The target is an acyl carrier protein from Cyanophyceae, a small protein of the kind that holds growing acyl chains during biosynthesis.

Target sequence: MDTQNILKTYISQTLLNDRQLVEIDDDLLGESIIDSMGVMQLVAFVEMTFNCKVPQSDITITNFRTIKAIDTYLSNRSL

Starting nanobody (VHH): QVKLQESGGGLVQPGESLTLSCAVSVRISSFSIMGWYRQAPGKQREMVASISSGGGTNYLDSVKGRFTVSRDNTKNTVKLQMNSLKPEDTAIYYCNAFRLDVDGYEDYWGQGTQVTVSS

Predicted complex (target, then binder):
Amino acid sequence: MDTQNILKTYISQTLLNDRQLVEIDDDLLGESIIDSMGVMQLVAFVEMTFNCKVPQSDITITNFRTIKAIDTYLSNRSL
Amino acid sequence: QVKLQESGGGLVQPGESLTLSCAVSVRISSFSIMGWYRQAPGKQREMVASISSGGGTNYLDSVKGRFTVSRDNTKNTVKLQMNSLKPEDTAIYYCNAFRLDVDGYEDYWGQGTQVTVSS
Repeated sequence: MDTQNILKTYISQTLLNDRQLVEIDDDLLGESIIDSMGVMQLVAFVEMTFNCKVPQSDITITNFRTIKAIDTYLSNRSL
Repeated sequence: QVKLQESGGGLVQPGESLTLSCAVSVRISSFSIMGWYRQAPGKQREMVASISSGGGTNYLDSVKGRFTVSRDNTKNTVKLQMNSLKPEDTAIYYCNAFRLDVDGYEDYWGQGTQVTVSS
């Protein structure tokens, strides 16, 4: 399962309880898909699933605005 | 320093209404999402209502149709209109403001205001 599908499934099934389909370029906060607590849960999921640390300074609009942005962020890391 | 101050809590009878207000010390237009959480004794904090900078809203299922969140960017306030209040709405209500930024994130919380709905 690719990174985008892993993130899409987690957000839809776990954070939204299947109330909404999420697309990879949806603005997660600007479209009220997730809230403050949802962002922190998503970061924890990323850390656990991809076996990485996400420094607080990396939790930025560039890296976490969309699923596509998170995928790009993870792809650009050399771990 | 960003400060959030809640007001409007109190003791009410079932079926009555309250309006909570959250005054923010900076322009609220820059926050990606703002909203209201609540925590009853012995329970986890839960999202009650959220509102994005674009005006999109979400609500806890048990408050849909009774509660309305709104924001006023001119007055730098976020409000929660709570109608048809029930004893199970009794909790401390917290205002939250969150944004992703170019060099990190910002997550601000108020101190909370008590809402008590007697039976």

The site on the target combines nonpolar helical residues, including Leu29, Met37, Val39, Met40 and Ile61, with polar ones such as Ser36 and Thr62. Loops contribute Arg19, Ser32 through Asp35, Ile59 and Thr60.

Numbering runs sequentially along each chain and follows no antibody scheme. All structures and binding effects here are computed, and none is measured. Each step mutates the best nanobody so far, the incumbent, and is compared with it.

## Step 1: F98L, D103R, Y105F

These three CDR3 mutations together make predicted binding much weaker, and no reliable pose emerges. In the incumbent, Phe98 packs against target Leu29, Ser36, Val39 and Met40, while Tyr105 lies against target Met40, Gln56 and Ile59. Asp103 only grazes the target. Lost packing may be responsible, but the mutations cannot be judged separately.

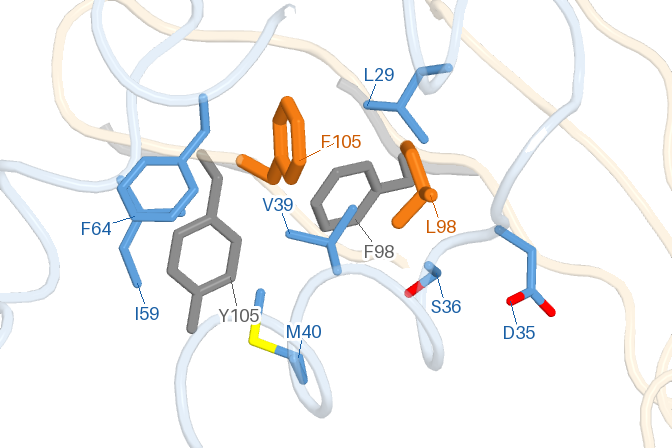
F98L and Y105F overlaid on the earlier pose near target Leu29, Met40 and Ile59, with old side chains gray, new ones orange and target residues blue. Dashes in these pictures mark polar contacts in a single prediction; the discussion ignores those that don't recur across predictions.

## Step 2: F98W

Tryptophan at CDR3 position 98 is predicted to destabilize the complex severely. The phenylalanine's contacts with target Leu29, Ser36, Val39 and Met40 give way to an uncertain placement. Tryptophan is still aromatic, so its larger ring may simply not fit.

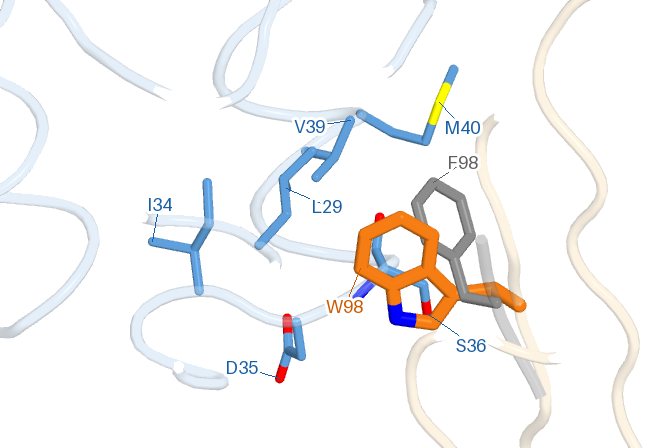
F98W beside target Leu29, Ser36, Val39 and Met40.

## Step 3: S52L

Predicted affinity is far lower with S52L in CDR2. The binder's Ser52 hydrogen-bonds to the backbone of target Gly30 and touches target Ser32. Leucine has no hydroxyl and needs more room, which could explain why the variant finds no convincing pose.

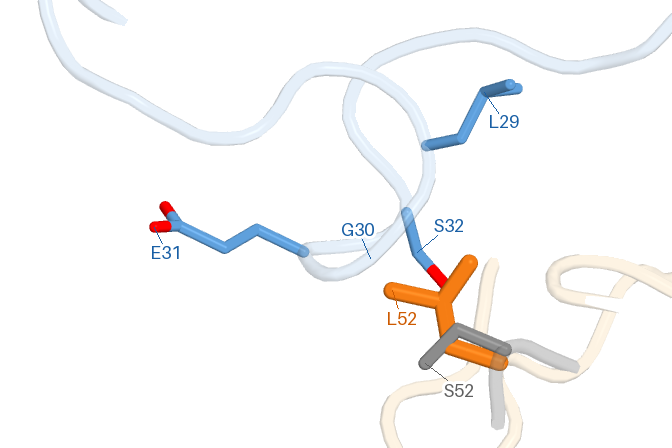
S52L superimposed on the earlier pose, by target Gly30 and Ser32.

## Step 4: G56Q

With G56Q in CDR2, predicted binding is stronger, and the variant becomes the incumbent. Gly56 offers a backbone hydrogen bond to target Ser32, whereas Gln56 packs against target Glu31. The added side-chain contact apparently outweighs the lost bond.

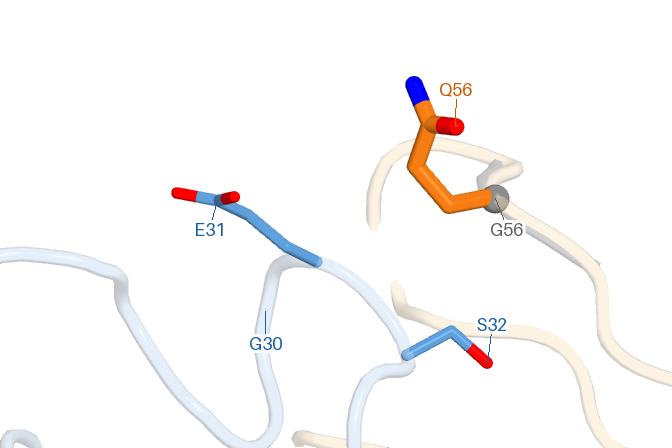
G56Q with target Gly30, Glu31 and Ser32.

## Step 5: S52F

S52F makes predicted binding much weaker. The serine's hydrogen bond and close approach to target Gly30 are replaced by no dependable arrangement. As with leucine, a bulky nonpolar group seems ill suited to a spot so near the target backbone.

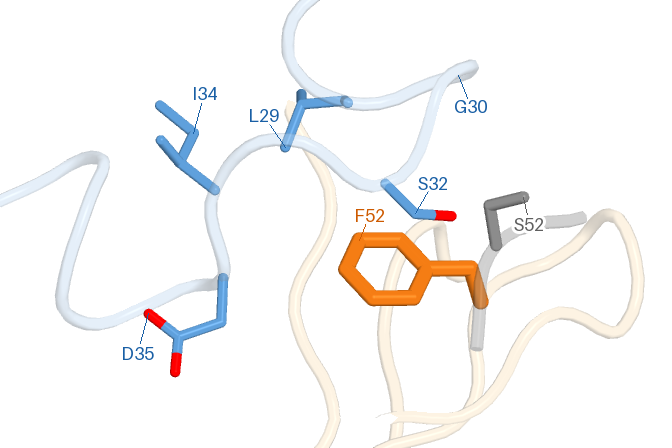
S52F near target Leu29, Gly30 and Ser32.

## Step 6: N58R

The CDR2 mutation N58R is predicted to stabilize the complex and is carried forward. Asn58 hydrogen-bonds to target Arg19. Arg58 instead forms a salt bridge with target Asp35, hydrogen-bonds to the backbone of target Ser32 and packs against target Leu16. Its reach and positive charge plausibly suit this acidic loop.

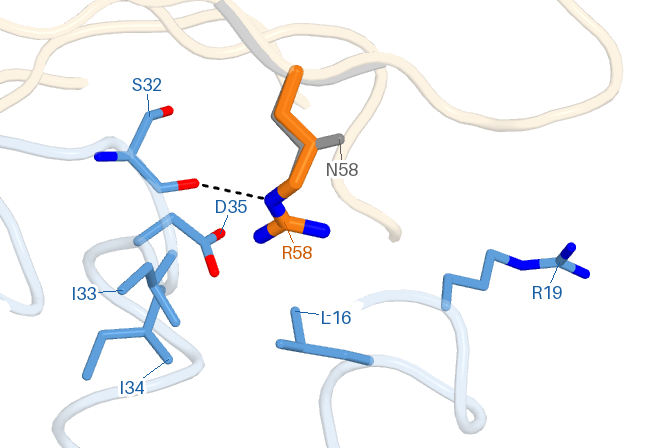
N58R among target Leu16, Arg19, Ser32 and Asp35.

## Step 7: I33L

Predicted affinity is much lower after I33L in CDR1. Both side chains touch target Ser32 and Asp35, so the visible differences lie elsewhere. Binder Tyr37 and Asn96 gain hydrogen bonds to target Ser36, but Asp107 loses its own, and Arg58 loses its salt bridge to target Asp35. Those losses may account for the drop.

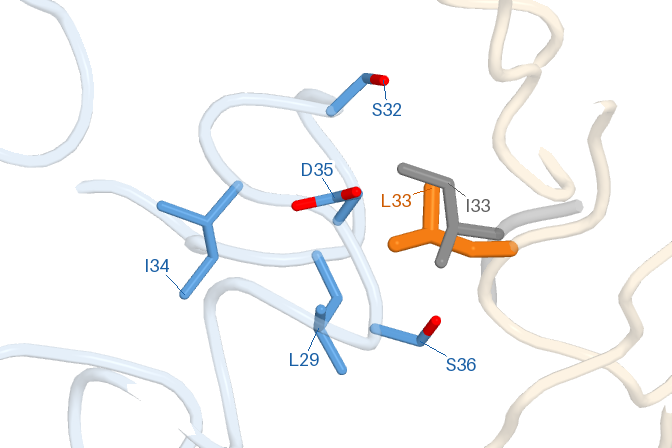
I33L next to target Ser32, Asp35 and Ser36.

## Step 8: F98Y

F98Y is predicted to destabilize the complex greatly, leaving no trustworthy pose. Tyrosine adds only a hydroxyl to the ring that packs against target Leu29, Val39 and Met40. That mostly nonpolar patch seems to have little tolerance for extra length or polarity.

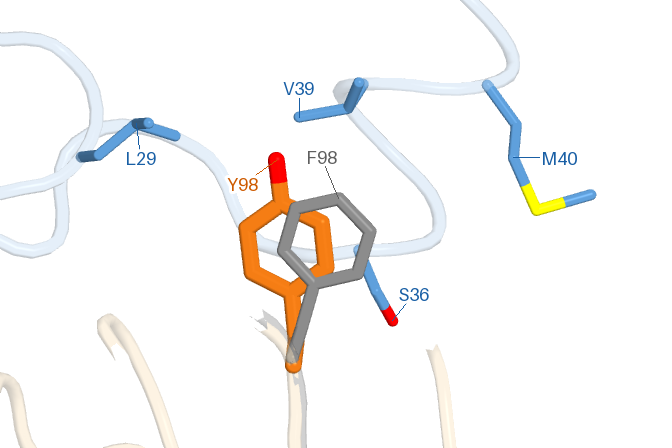
F98Y facing target Leu29, Ser36, Val39 and Met40.

## Step 9: Y105R

Arginine at CDR3 position 105 makes predicted binding far weaker. Tyr105 packs against target Met40, Gln56 and Ile59 and makes a backbone-to-backbone hydrogen bond with Ile59, while the variant cannot be placed reliably. A flexible, charged side chain is probably a poor substitute for a flat ring here.

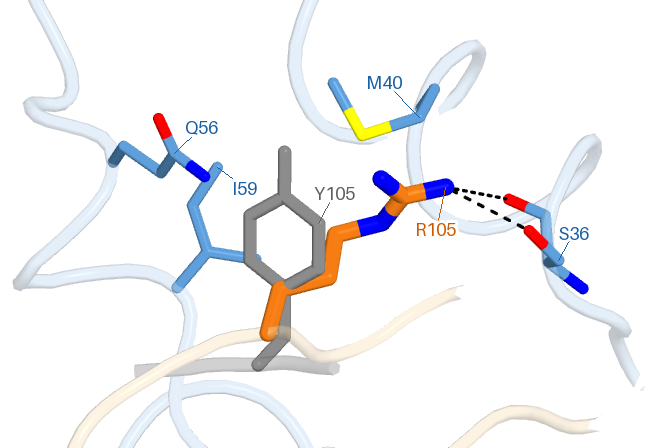
Y105R with target Met40, Gln56 and Ile59.

## Step 10: S52E

With S52E, predicted affinity is far lower and the binding mode is unresolved. Glutamate is polar, but cannot ordinarily donate a hydrogen bond as serine can to the backbone of target Gly30. Leucine, phenylalanine and glutamate all exceed serine in size and lack its hydroxyl, so either feature could matter.

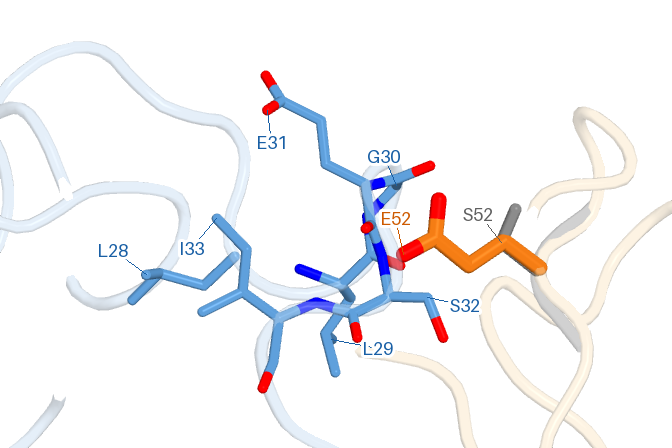
S52E laid over the earlier pose, near target Gly30, Glu31 and Ser32.

## Step 11: S50L

S50L in CDR2 is predicted to destabilize the complex substantially. Ser50 hydrogen-bonds to target Ser32, whereas Leu50 presses against target Asp35. Binder Ile33 and Met47 lose contact with Asp35, and Tyr37 loses a bond to the backbone of target Ser36, although binder Gln56 gains a backbone bond to target Ser32. Leucine appears to crowd its neighbors away.

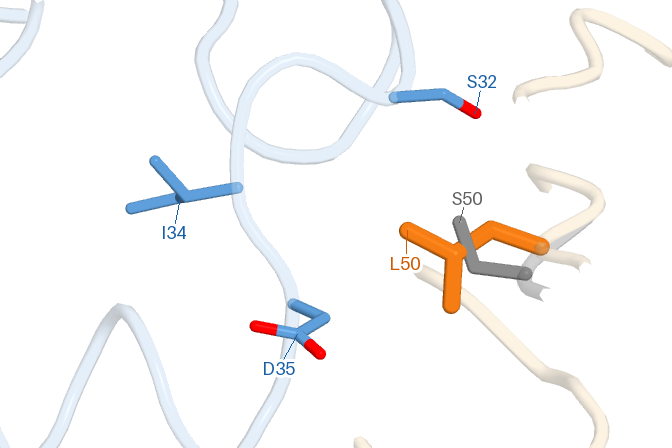
S50L alongside target Ser32, Ile34 and Asp35.

## Step 12: F98K

Predicted binding is much weaker with F98K, and no credible pose results. Lysine brings a charge to where the ring meets target Leu29, Val39 and Met40. Taken with tryptophan and tyrosine, this suggests that the patch selects for both the shape and the nonpolar character of phenylalanine.

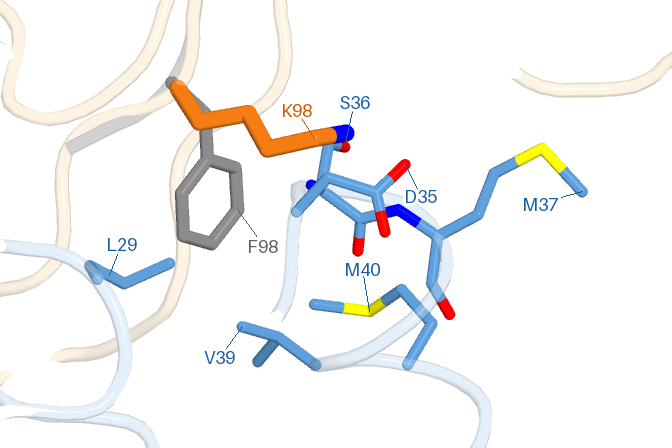
F98K placed on the earlier pose, by target Leu29, Val39 and Met40.

## Step 13: V102E

V102E in CDR3 gives higher predicted affinity and a new incumbent. Val102 only brushes target Thr60 and Ile61, while Glu102 packs against Ile61 and hydrogen-bonds to target Thr62. The longer, polar side chain seems to repay two losses: the contact of Leu100 with target Phe64 and the backbone bond of Tyr105 to target Ile59.

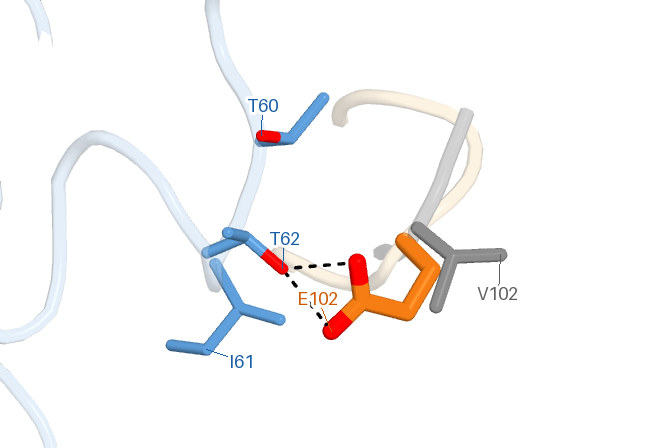
V102E beside target Thr60, Ile61 and Thr62.

## Step 14: S32D

The CDR1 mutation S32D leaves predicted binding about the same, so the incumbent stays. Serine and aspartate both touch target Leu29. The two contacts lost in step 13 return, but binder Ile33 parts from target Leu29 and Glu102 stops packing against target Ile61. These changes may roughly cancel.

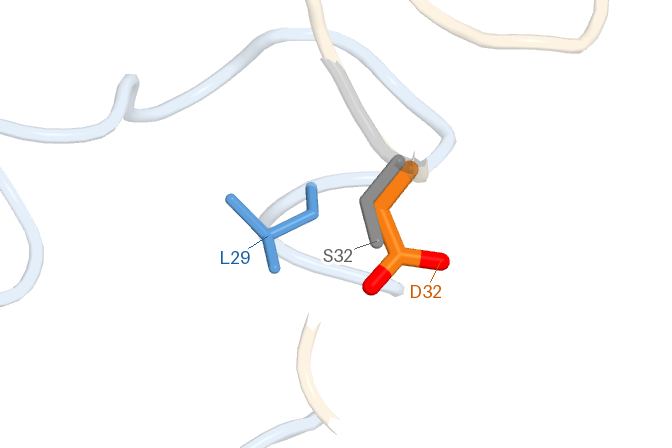
S32D next to target Leu29.

## Step 15: I33L, Q56A, D107M

Together, I33L, Q56A and D107M are predicted to stabilize the complex, and all are kept. Leu33 retains contact with target Leu29 and Asp35 while trading target Ser32 for Ser36. Ala56 still touches target Glu31. In CDR3, Met107 replaces the aspartate's hydrogen bond to target Ser36 with packing against Ser36 and Met37, and binder Tyr37 and Asn96 now bond to that serine.

Binder Ser32 leaves target Leu29, and Arg58 loses its contacts with target Leu16 and the target Ser32 backbone, but its salt bridge survives, unlike in step 7. Methionine may suit the rearrangement around target Ser36 better than aspartate, though no single mutation can be credited.

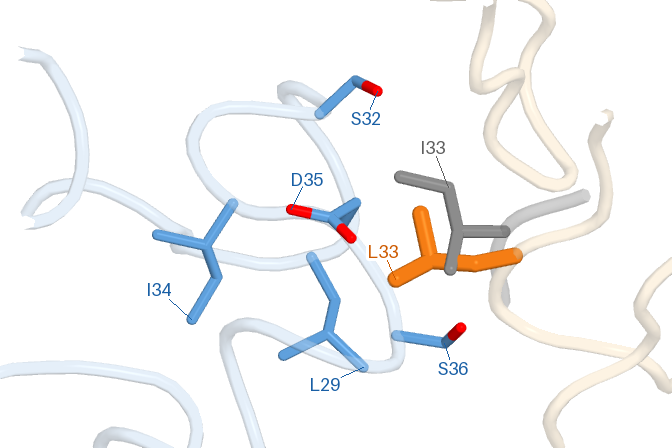
I33L with target Leu29, Ser32, Asp35 and Ser36.

## Step 16: S50R, I51H, E102S

Combining S50R and I51H in CDR2 with E102S in CDR3 makes predicted affinity far lower, with no reliable pose. In the incumbent, Ser50 and Ile51 barely reach target Ser32, while Glu102 engages target Ile61 and Thr62. Crowding at position 50 and loss of the glutamate's contacts are both plausible causes, but none is isolated.

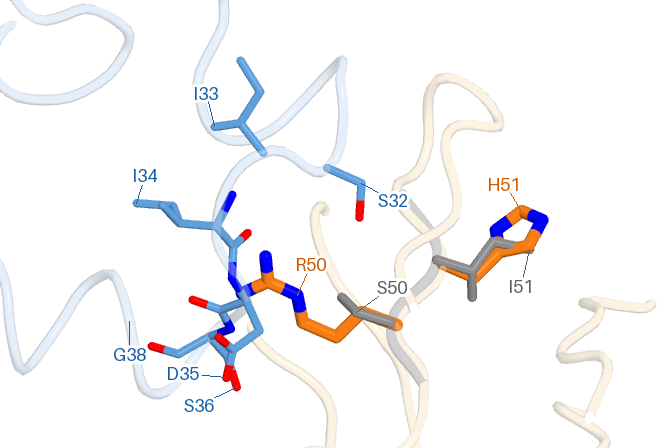
S50R and I51H overlaid on the earlier pose, near target Ser32 through Ser36.

## The resulting design

The best design comes from step 15 and differs from the start by I33L, G56A, N58R, V102E and D107M. Its predicted binding is much stronger than the starting nanobody's, and its interface is modelled with confidence.

Final sequence: QVKLQESGGGLVQPGESLTLSCAVSVRISSFSLMGWYRQAPGKQREMVASISSGGATRYLDSVKGRFTVSRDNTKNTVKLQMNSLKPEDTAIYYCNAFRLDEDGYEMYWGQGTQVTVSS

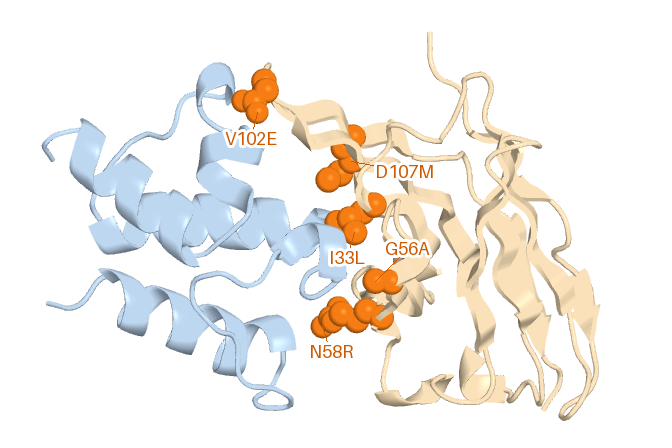
The whole final complex, with the target pale blue, the binder pale orange and side chains that differ from the start as orange spheres.

## What the target wants

The predictions favor nonpolar CDR3 packing with polar contacts around it. Phe98 covers target Leu29, Ser36 and Val39, Leu100 covers target Leu29 and Ile59 through Ile61, and Tyr105 lies against target Met40. Beside them, Asp101 bonds backbone to backbone with target Ile61, and glutamate at 102 reaches target Thr62.

In CDR2, they favor small serines at 50 and 52, a side chain at 56 that touches target Glu31, and arginine at 58 to pair with target Asp35. Binder Tyr37 and Asn96 supply hydrogen bonds to target Ser36, and framework Asp61 pairs with target Arg19. Leu33 and Met107 are supported only as a set with Ala56.

The changes to avoid, by these predictions, are larger or more polar replacements for Phe98, arginine at 105, bulk at 50 or 52, and I33L on its own.